The target was an alpha/beta fold hydrolase from Hyphomicrobiales.

Target sequence: MMDKRTYVLVHGAWHGGWCWNRVADRLAAAGHRVFTPTQTGLGERKHLLSAAITPDTFIDDIVNVIDAEELDGVILVGHSFGGRSIAGVADRMPERLRRLVFLDAGLPESGKSNFEQLAPEVRDARIKAAQDFSGGLSMPPPKAAAFGVTDPADAAWLERRLTPHPFATYSLPLVLKNPIANGVPATYIRCVAPAYPNTAKSAEYAHSRADWQYLEIRTGHDAMVTAPAGLAEMLLAVG

Starting nanobody (VHH), numbered sequentially along the chain: EVQLVESGGGVVQPGGSLRLSCVASRIPFRLSIMAWYRQTPGNQRDWLATINNVGATKYADSVKGRFTVSRDNAKNTVYLQMNSLRPEDTALYYCRDYFNDYWGQGTLVTVSS

Folding the sequences together gives this model.
């Protein structure tokens, strides 16, 4: 019998805790505790979107869940942009964490913004879209295909739920006081069918780390939507 | 129950070679991160080498170029090939499942002049 675990699943840009429903149901059915917090200004908390939301706001969102629920031994999973959030949490409270899991995520470099780690043409396109959409407050959600979600029912489901993303979380730097993962055992899961260019450098870095577990899943960037059973099996095996 | 069982230790002359094996049971070995350590009496265990689930490796400076870690997932086994052995390599050698913090009982290597 597997030991009972606690999972905290952190969504990426434009998403919310809702994106994990299919994975969370499977983990819960296996007997585990599962939390799917929605970061400030996203999903069902979109009414809180403001220029004051920074990378540290997102980290606080997750720290506060761990503290309020008095969680220990947490398997902390970050999808895409959520990788910055979980890296920040590990920097602050590594003793609360059993594992870090980076799901097709960007890995922060301390002192750099997310924009500084994107290809210039991607960065410039997102800045322009944010300016055109909201005067620079937020970035409009991409179409489902940008996340590798091409099944029409899944694409519609996703697009009904995506919300604008706070711009300052991309433009402001994240500072880590410790090396990434901060001694917490780390797993990187790369989505490879298709590969996601914006996190490819991070995936390659993780692949080269002898002290990180490296896994691949044959699906697109939003694996929690397109391959929830396979992803849940991987998360169970990590636990 | 989880077991890590080291073997291949013994007595060897300086400049010689040994190949250590560590057979793992009841862990998901294909997913594991395996490491080798050694310990001399009265001292802490020293990290030597790590190999992750896809074959990426890292070595301590003291053994780089002389020791090679490898794995065979079909046999649930991690290896340490030790070449150009020196008397200071005399130690009890342990394998470790780094992710889950399981340790073997150790295998003794003695390099005598």
């Amino acid at each position: 019998m597997m030991d009972k675990r606690t999972y905290v699943l952190v969504h990426g840009a434009w998403h919310g805790g809702w994106c994990w429903n299919r994975v969370a149901d499977r983990l819960a059915a296996a007997g585990h505790r599962v939390f799917t917090p929605t970061q400030t200004g996203l999903g069902e908390r979109k009414h809180l979107l403001s220029a004051a939301i920074t990378p540290d706001t997102f980290i606080d969102d997750i720290v506060n869940v761990i503290d309020a629920e008095e969680l220990d031994g947490v398997i902390l999973v970050g999808h895409s942009f959520g990788g910055r959030s979980i890296a920040g949490v590990a920097d602050r409270m590594p003793e609360r964490l059993r594992r870090l899991v980076f799901l097709d995520a960007g890995l922060p470099e301390s002192g750099k913004s997310n924009f500084e780690q994107l290809a210039p043409e991607v960065r410039d396109a997102r800045i322009k879209a944010a300016q055109d959409f909201s005067g620079g407050l937020s970035m409009p959600p991409p179409k489902a295909a940008a996340f590798g979600v091409t099944d029409p029912a899944d694409a519609a489901w996703l697009e009904r739920r995506l919300t604008p993303h706070p711009f300052a979380t991309y433009s402001l730097p994240l500072v880590l006081k410790n090396p990434i993962a901060n001694g917490v055992p780390a797993t990187y899961i790369r989505c490879v069918a298709p590969a996601y260019p914006n996190t490819a450098k991070s995936a390659e870095y993780a692949h080269s780390r002898a002290d990180w577990q490296y896994l691949e899943i044959r699906t697109g960037h939003d694996a929690m939507v397109t391959a929830p059973a396979g992803l849940a099996e991987m998360l169970l095996a990590v636990g | 129950e989880v077991q890590l069982v080291e073997s291949g230790g013994g007595v060897v002359q300086p400049g010689g070679s040994l190949r250590l094996s560590c057979v793992a049971s009841r862990i998901p070995f294909r997913l594991s991160i395996m490491a080798w350590y050694r310990q001399t009496p009265g001292n802490q265990r020293d990290w030597l080498a790590t190999i992750n689930n896809v074959g990426a490796t890292k070595y301590a400076d003291s053994v780089k170029g002389r020791f090679t870690v490898s794995r065979d997932n079909a046999k649930n086994t991690v290896y340490l090939q030790m070449n150009s052995l020196r008397p200071e390599d005399t130690a009890l050698y342990y394998c470790r499942d780094y992710f889950n913090d399981y340790w073997g009982q150790g295998t003794l290597v003695t390099v005598s002049s």

All structures and effects described here were computational, with structure prediction rather than an assay deciding each outcome.

The first mutant was N53S+Y98Q. In the binder's CDR2, Asn53 lay against the target's Gln213 and hydrogen-bonded to the backbone of Tyr214, while Tyr98 in CDR3 grazed the target's Asp211. Under N53S+Y98Q, predicted binding was far worse than for the starting design, which remained the incumbent. No reliable complex emerged. Serine may have been too short to reach the backbone, although the loss of the tyrosine ring could also have mattered.

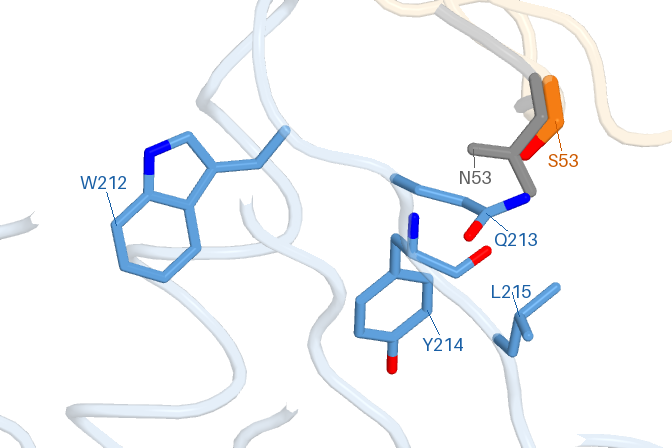
N53S near Gln213 and Tyr214, with the old side chain in gray, the new one in orange and the target's residues in blue. Throughout, dashed lines are the polar contacts of just the one model drawn; only those that persist from model to model count as bonds in the text.

I33N replaced a CDR1 isoleucine that rested against the target's Asp211, Trp212 and Gln213. For modelled binding, I33N was severely detrimental, and the mutant could not be placed with confidence. Asparagine is close to isoleucine in size but polar, so the site probably needed a nonpolar surface.

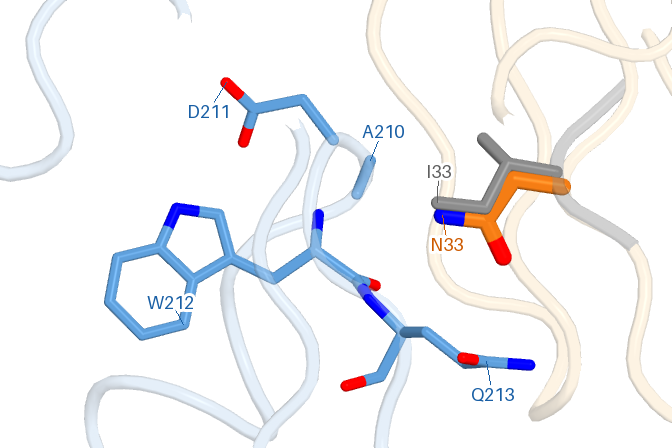
I33N beside the target's Asp211, Trp212 and Gln213.

I33V shortened the same isoleucine by one carbon. As far as predicted binding went, I33V was beneficial, and this mutant became the incumbent. Val33 kept the contacts with Asp211 and Gln213 but no longer reached Trp212, and the binder's Asn52 gained a backbone-to-backbone hydrogen bond with the target's Ala210. The smaller side chain, still nonpolar, may have let CDR2 settle closer.

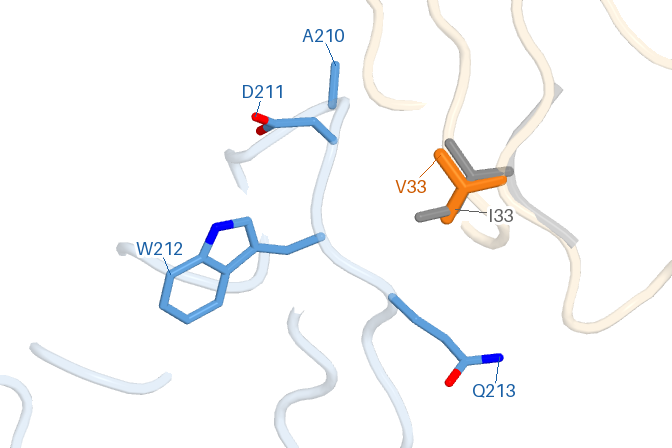
I33V with the target's Ala210 through Gln213.

N53S+F99L altered the binder's Asn53, the partner of Gln213 and Tyr214, together with Phe99 in CDR3. This phenylalanine touched the target's Arg99, Pro185, Ala186 and Gln213, and its backbone hydrogen-bonded to the arginine. The computed verdict on N53S+F99L was greatly reduced binding, with no dependable model of the complex. Leucine lacks the flat ring that can lie against arginine and proline, but N53S, shared with the first mutant, was equally suspect.

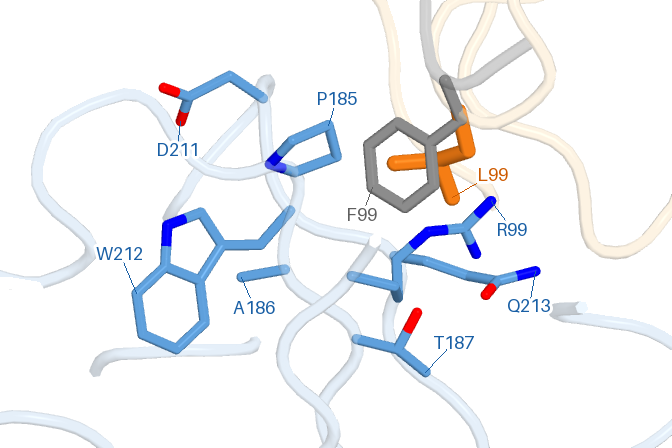
F99L among the target's Arg99, Pro185, Ala186 and Gln213.

V33Y+F99I exchanged the binder's Val33, next to Asp211 and Gln213, and again removed the ring beside the target's Arg99 and Pro185. With V33Y+F99I installed, the nanobody was predicted to be a far inferior binder, and its position on the target was uncertain. Tyrosine may have crowded a site that had favored valine, and branched isoleucine may have been a poor replacement for a flat ring.

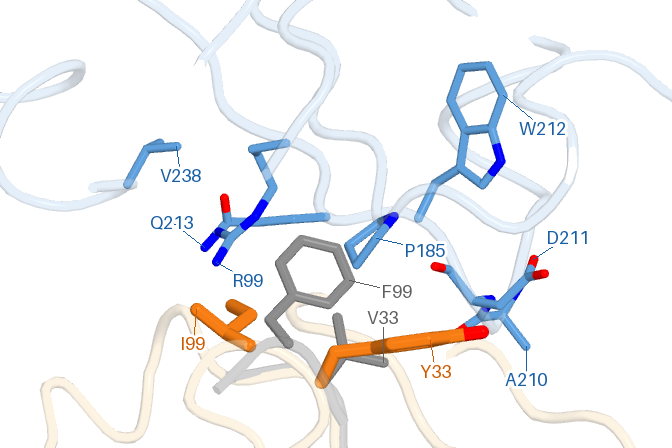
V33Y+F99I laid onto the incumbent's pose, near the target's Arg99, Pro185, Asp211 and Gln213.

N53D+F99W placed a negative charge at the binder residue bonded to the Tyr214 backbone and enlarged the ring facing Arg99, Pro185, Ala186 and Gln213. In summary, N53D+F99W was a large predicted setback. Asp53 preserved the contacts of asparagine. Trp99 instead touched the target's Val184 and Pro185 and hydrogen-bonded to the Asp211 backbone, giving up Arg99, Ala186 and Gln213. The larger ring apparently did not fit the original site, although the new charge might also have carried a cost.

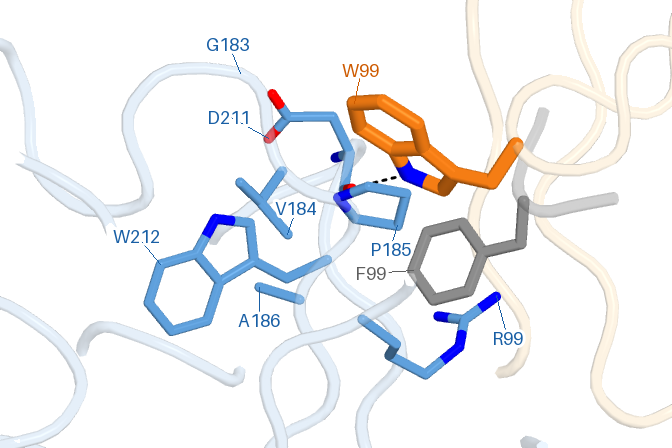
F99W with the target's Arg99, Val184, Pro185 and Asp211.

N53F+V54I changed neighboring CDR2 residues: Asn53, with its bond to the Tyr214 backbone, and Val54, which lay against the target's His207 and Tyr214. Under N53F+V54I, modelled binding was much worse, and no convincing pose was found. The phenylalanine side chain cannot make asparagine's hydrogen bonds, and both substitutions added bulk that the site may not have accepted.

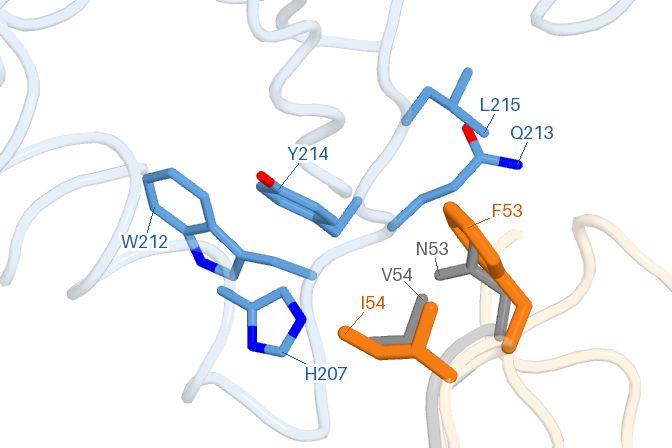
N53F+V54I laid onto the incumbent's pose, beside the target's His207, Gln213 and Tyr214.

L31I+F99H combined a change at Leu31 in CDR1, whose backbone hydrogen-bonded to the target's Gln213, with another replacement of the ring beside Arg99 and Pro185. For predicted binding, L31I+F99H was beneficial, and it became the incumbent, retaining Val33. Ile31 kept the backbone bond and added contact with the target's Leu215. His99 touched Arg99, Pro185 and Trp212 and hydrogen-bonded to both Arg99 and the Asp211 backbone.

Elsewhere, the binder's Asn52 gained a bond to the His207 backbone, Ala56 shifted from Ala210 to Ser208, and Tyr98 met Asp211 more fully. A compact ring with polar nitrogens plausibly suited a site offering both flat surfaces and hydrogen-bonding groups, though neither substitution was tested alone.

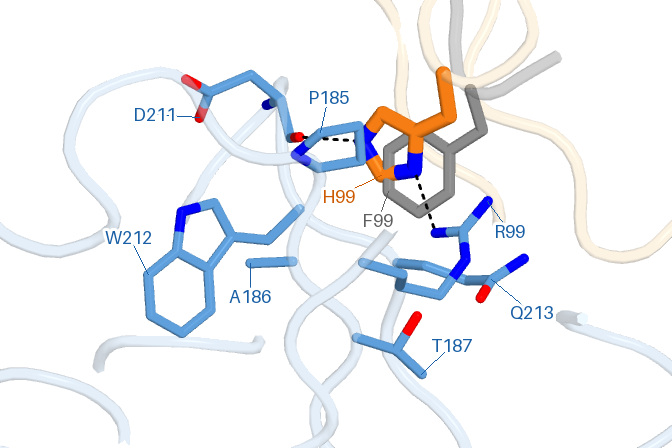
F99H among the target's Arg99, Pro185, Asp211 and Trp212.

S32A+N53L removed the hydroxyl of the binder's Ser32, which had no steady target contact, and the amide of Asn53, still bonded to the Tyr214 backbone. As far as computed binding went, S32A+N53L was highly detrimental, leaving no trustworthy complex. Leucine resembles asparagine in shape but cannot replace its polar interactions, which offered one explanation. An effect of alanine on the CDR1 loop was also possible.

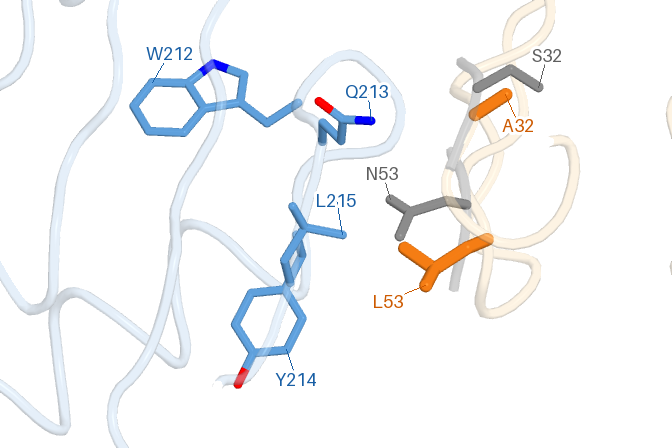
S32A+N53L near the target's Gln213 and Tyr214.

V33I+T57K restored isoleucine where the binder's Val33 met Asp211 and Gln213, and replaced Thr57, a CDR2 residue that only brushed the target's Ala210. The predicted verdict on V33I+T57K was reduced binding, so the incumbent stood. Ile33 regained Trp212, and Lys57 stayed peripheral. However, the binder's Thr50 lost contact with Asp211, and Asn52 lost its bond to the His207 backbone and its backbone-to-backbone bond with Ala210. This partly reversed the changes seen with I33V, suggesting that the extra carbon held CDR2 away, although lysine may have contributed.

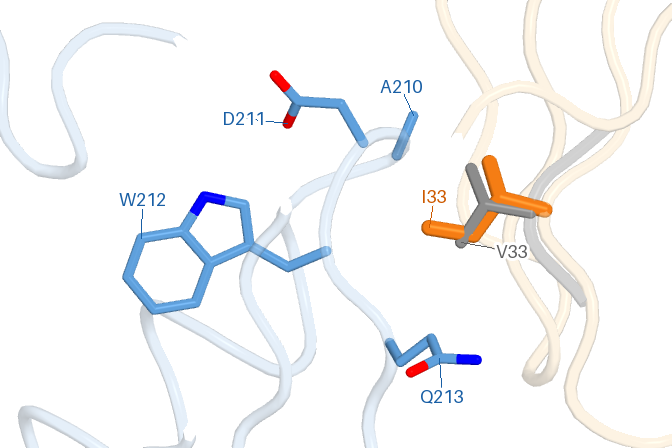
V33I beside the target's Asp211, Trp212 and Gln213.

A56P+H99W replaced the binder's Ala56, which touched the target's Ser208, and His99, with its bonds to Arg99 and the Asp211 backbone. With A56P+H99W installed, the nanobody was expected to be a much poorer binder, and it had no well-defined pose. Tryptophan may again have been too large, while proline could have distorted CDR2.

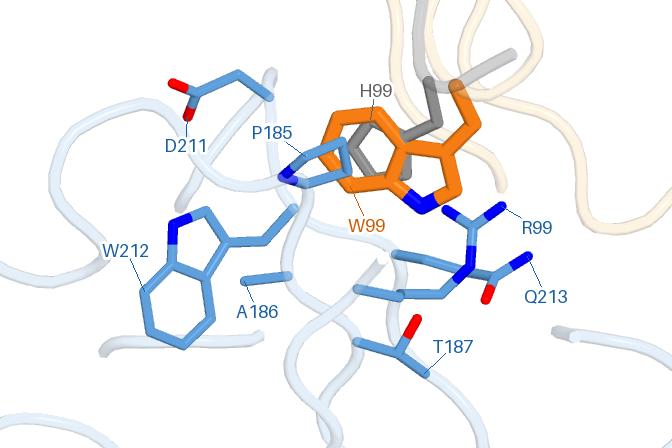
H99W among the target's Arg99, Pro185, Asp211 and Trp212.

S32P introduced proline at a CDR1 serine that made no lasting contact with the target. In summary, S32P was a major predicted setback, and the complex could not be modelled reliably. Lost contacts did not explain this result. Proline restricts the backbone and removes its amide hydrogen, so it may have displaced the binder's flanking Ile31 and Val33.

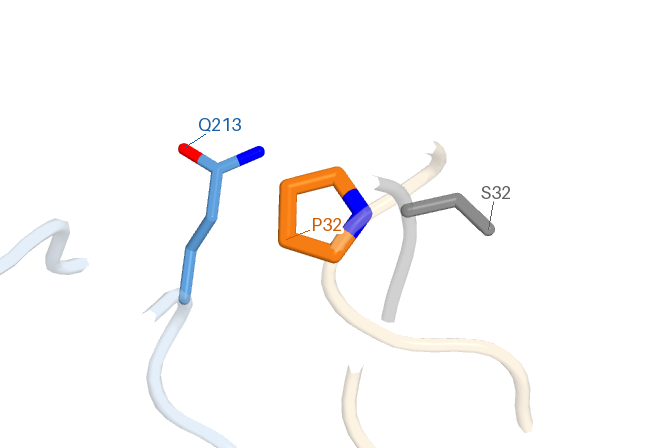
S32P laid onto the incumbent's pose, near the target's Gln213.

N52S+Y98H altered the binder's Tyr98, which lay against Asp211, and its Asn52. This asparagine hydrogen-bonded to the target backbone at His207, Arg209 and Trp212, and met Ala210 through both packing and a backbone-to-backbone bond. Under N52S+Y98H, predicted binding was far worse, with no credible pose. A short hydroxyl side chain probably could not reproduce the amide's network, though the effect of histidine was not separated.

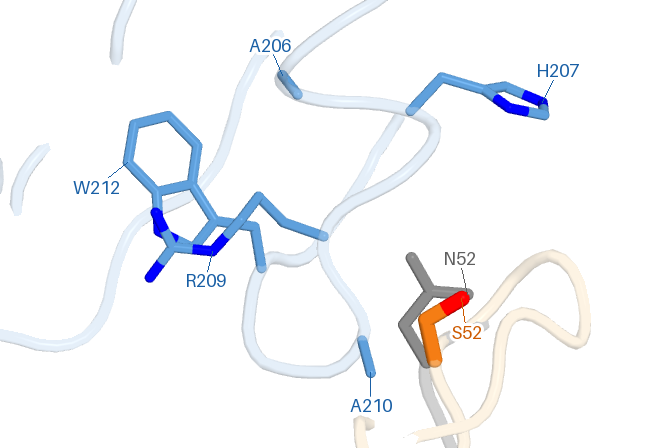
N52S laid onto the incumbent's pose, with the target's His207, Arg209, Ala210 and Trp212.

I51L+Y98L changed Ile51 in CDR2, which was in marginal contact with the target's Ala210, and the CDR3 tyrosine against Asp211. For modelled binding, I51L+Y98L was beneficial, and both substitutions joined the incumbent. Leu51 remained marginal, Leu98 kept the Asp211 contact, and the binder's Ala56 recovered its contact with Ala210. A small adjustment of the loops may have helped, but the contacts gave little explanation and did not show which leucine was responsible.

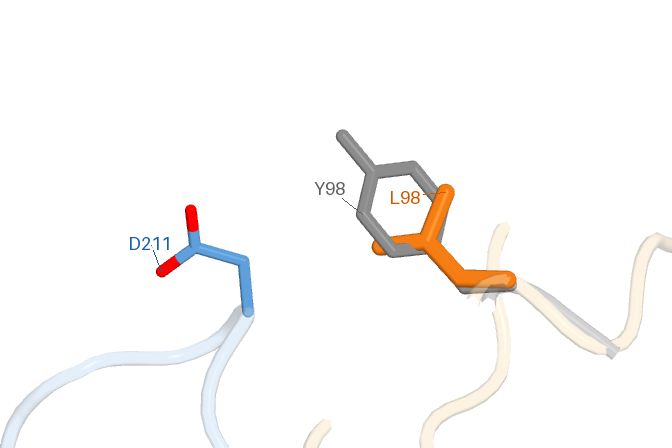
Y98L beside the target's Asp211.

S32T+N53F enlarged the binder's Ser32, now just reaching the target's Gln213, and replaced Asn53 at the Tyr214 backbone. As far as predicted binding went, S32T+N53F was strongly detrimental, and no secure placement was found. Loss of the polar side chain at position 53 was again a likely cause, although branching at position 32 might have disturbed CDR1.

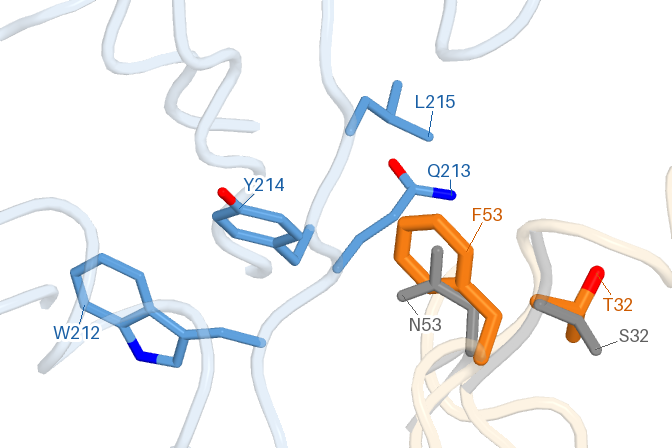
S32T+N53F laid onto the incumbent's pose, near the target's Gln213 and Tyr214.

N52Y replaced the binder asparagine then bonded to the target backbone at Arg209, Ala210 and Trp212. The computed verdict on N52Y was sharply reduced binding, without a reliable complex. This single substitution showed that the position was sensitive in its own right. Tyrosine was probably too bulky, and serine earlier too short, to match the amide's fit against this loop.

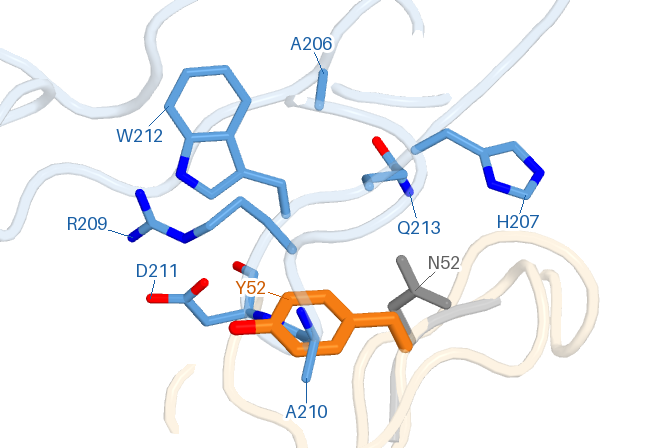
N52Y laid onto the incumbent's pose, with the target's Arg209, Ala210 and Trp212.

I31L+T57V reverted the binder's Ile31, which touched Leu215 and bonded through its backbone to Gln213, and removed the hydroxyl of Thr57 at the edge of Ala210. With I31L+T57V installed, the nanobody was predicted to be a roughly equivalent binder, and the incumbent was kept. Leu31 retained the backbone bond but lost Leu215, Val57 remained peripheral, and the binder's Asn53 gained contact with Gln213. Unless these effects offset one another, the Leu215 contact mattered little, which pointed tentatively to histidine as the main contributor in L31I+F99H.

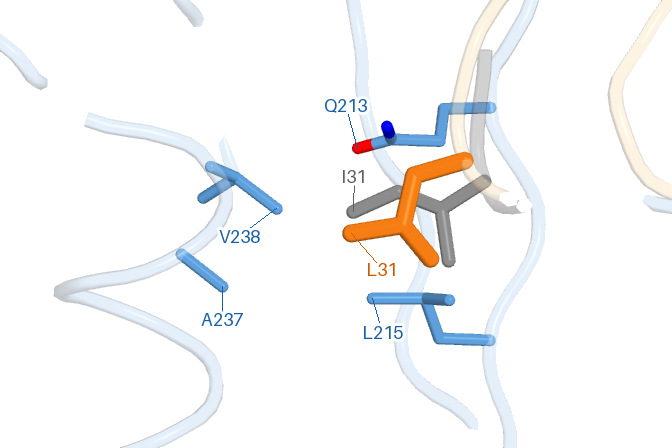
I31L near the target's Gln213 and Leu215.

The best design overall carried L31I+I33V+I51L+Y98L+F99H. Its interface was modelled with confidence, and its predicted binding was far better than that of the starting nanobody.

Final sequence: EVQLVESGGGVVQPGGSLRLSCVASRIPFRISVMAWYRQTPGNQRDWLATLNNVGATKYADSVKGRFTVSRDNAKNTVYLQMNSLRPEDTALYYCRDLHNDYWGQGTLVTVSS

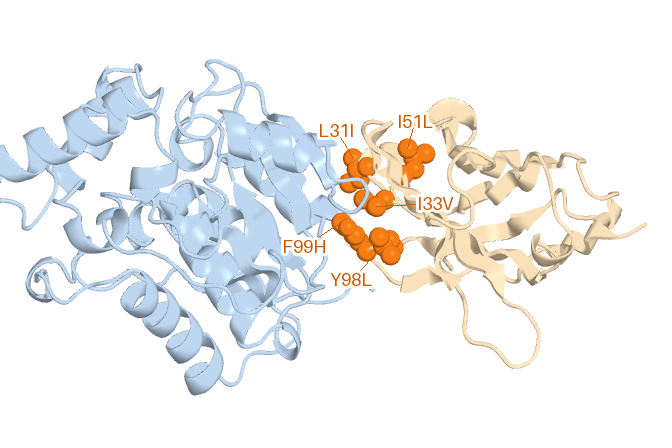
The whole final complex, with the target in pale blue, the binder in pale orange and the side chains that differ from the start as orange spheres.

The predictions favored a binder that closely followed the target from His207 to Leu215, hydrogen-bonding to its exposed backbone, while CDR3 reached Arg99 and Pro185. In the binder, they favored asparagine at position 52, against the Arg209 to Trp212 loop, and at position 53, against the Tyr214 backbone, although position 53 was only ever changed alongside another residue. Position 33 was best served by a small nonpolar side chain, with valine preferred to isoleucine. At position 99, the preference appeared to be for a compact ring, especially histidine, which could both pack and form hydrogen bonds.

Around this core, the binder's Thr50, Val54 and Ala56 supplied close contacts from small side chains. Position 31 bonded through its backbone and accepted leucine or isoleucine, and position 98 accepted leucine in place of tyrosine. The predictions argued most directly against proline at binder position 32, asparagine at 33 and tyrosine at 52. On the weaker evidence of paired substitutions, they also disfavored replacing Asn53, shortening Asn52, adding bulk at 33, and placing tryptophan or an aliphatic side chain at 99.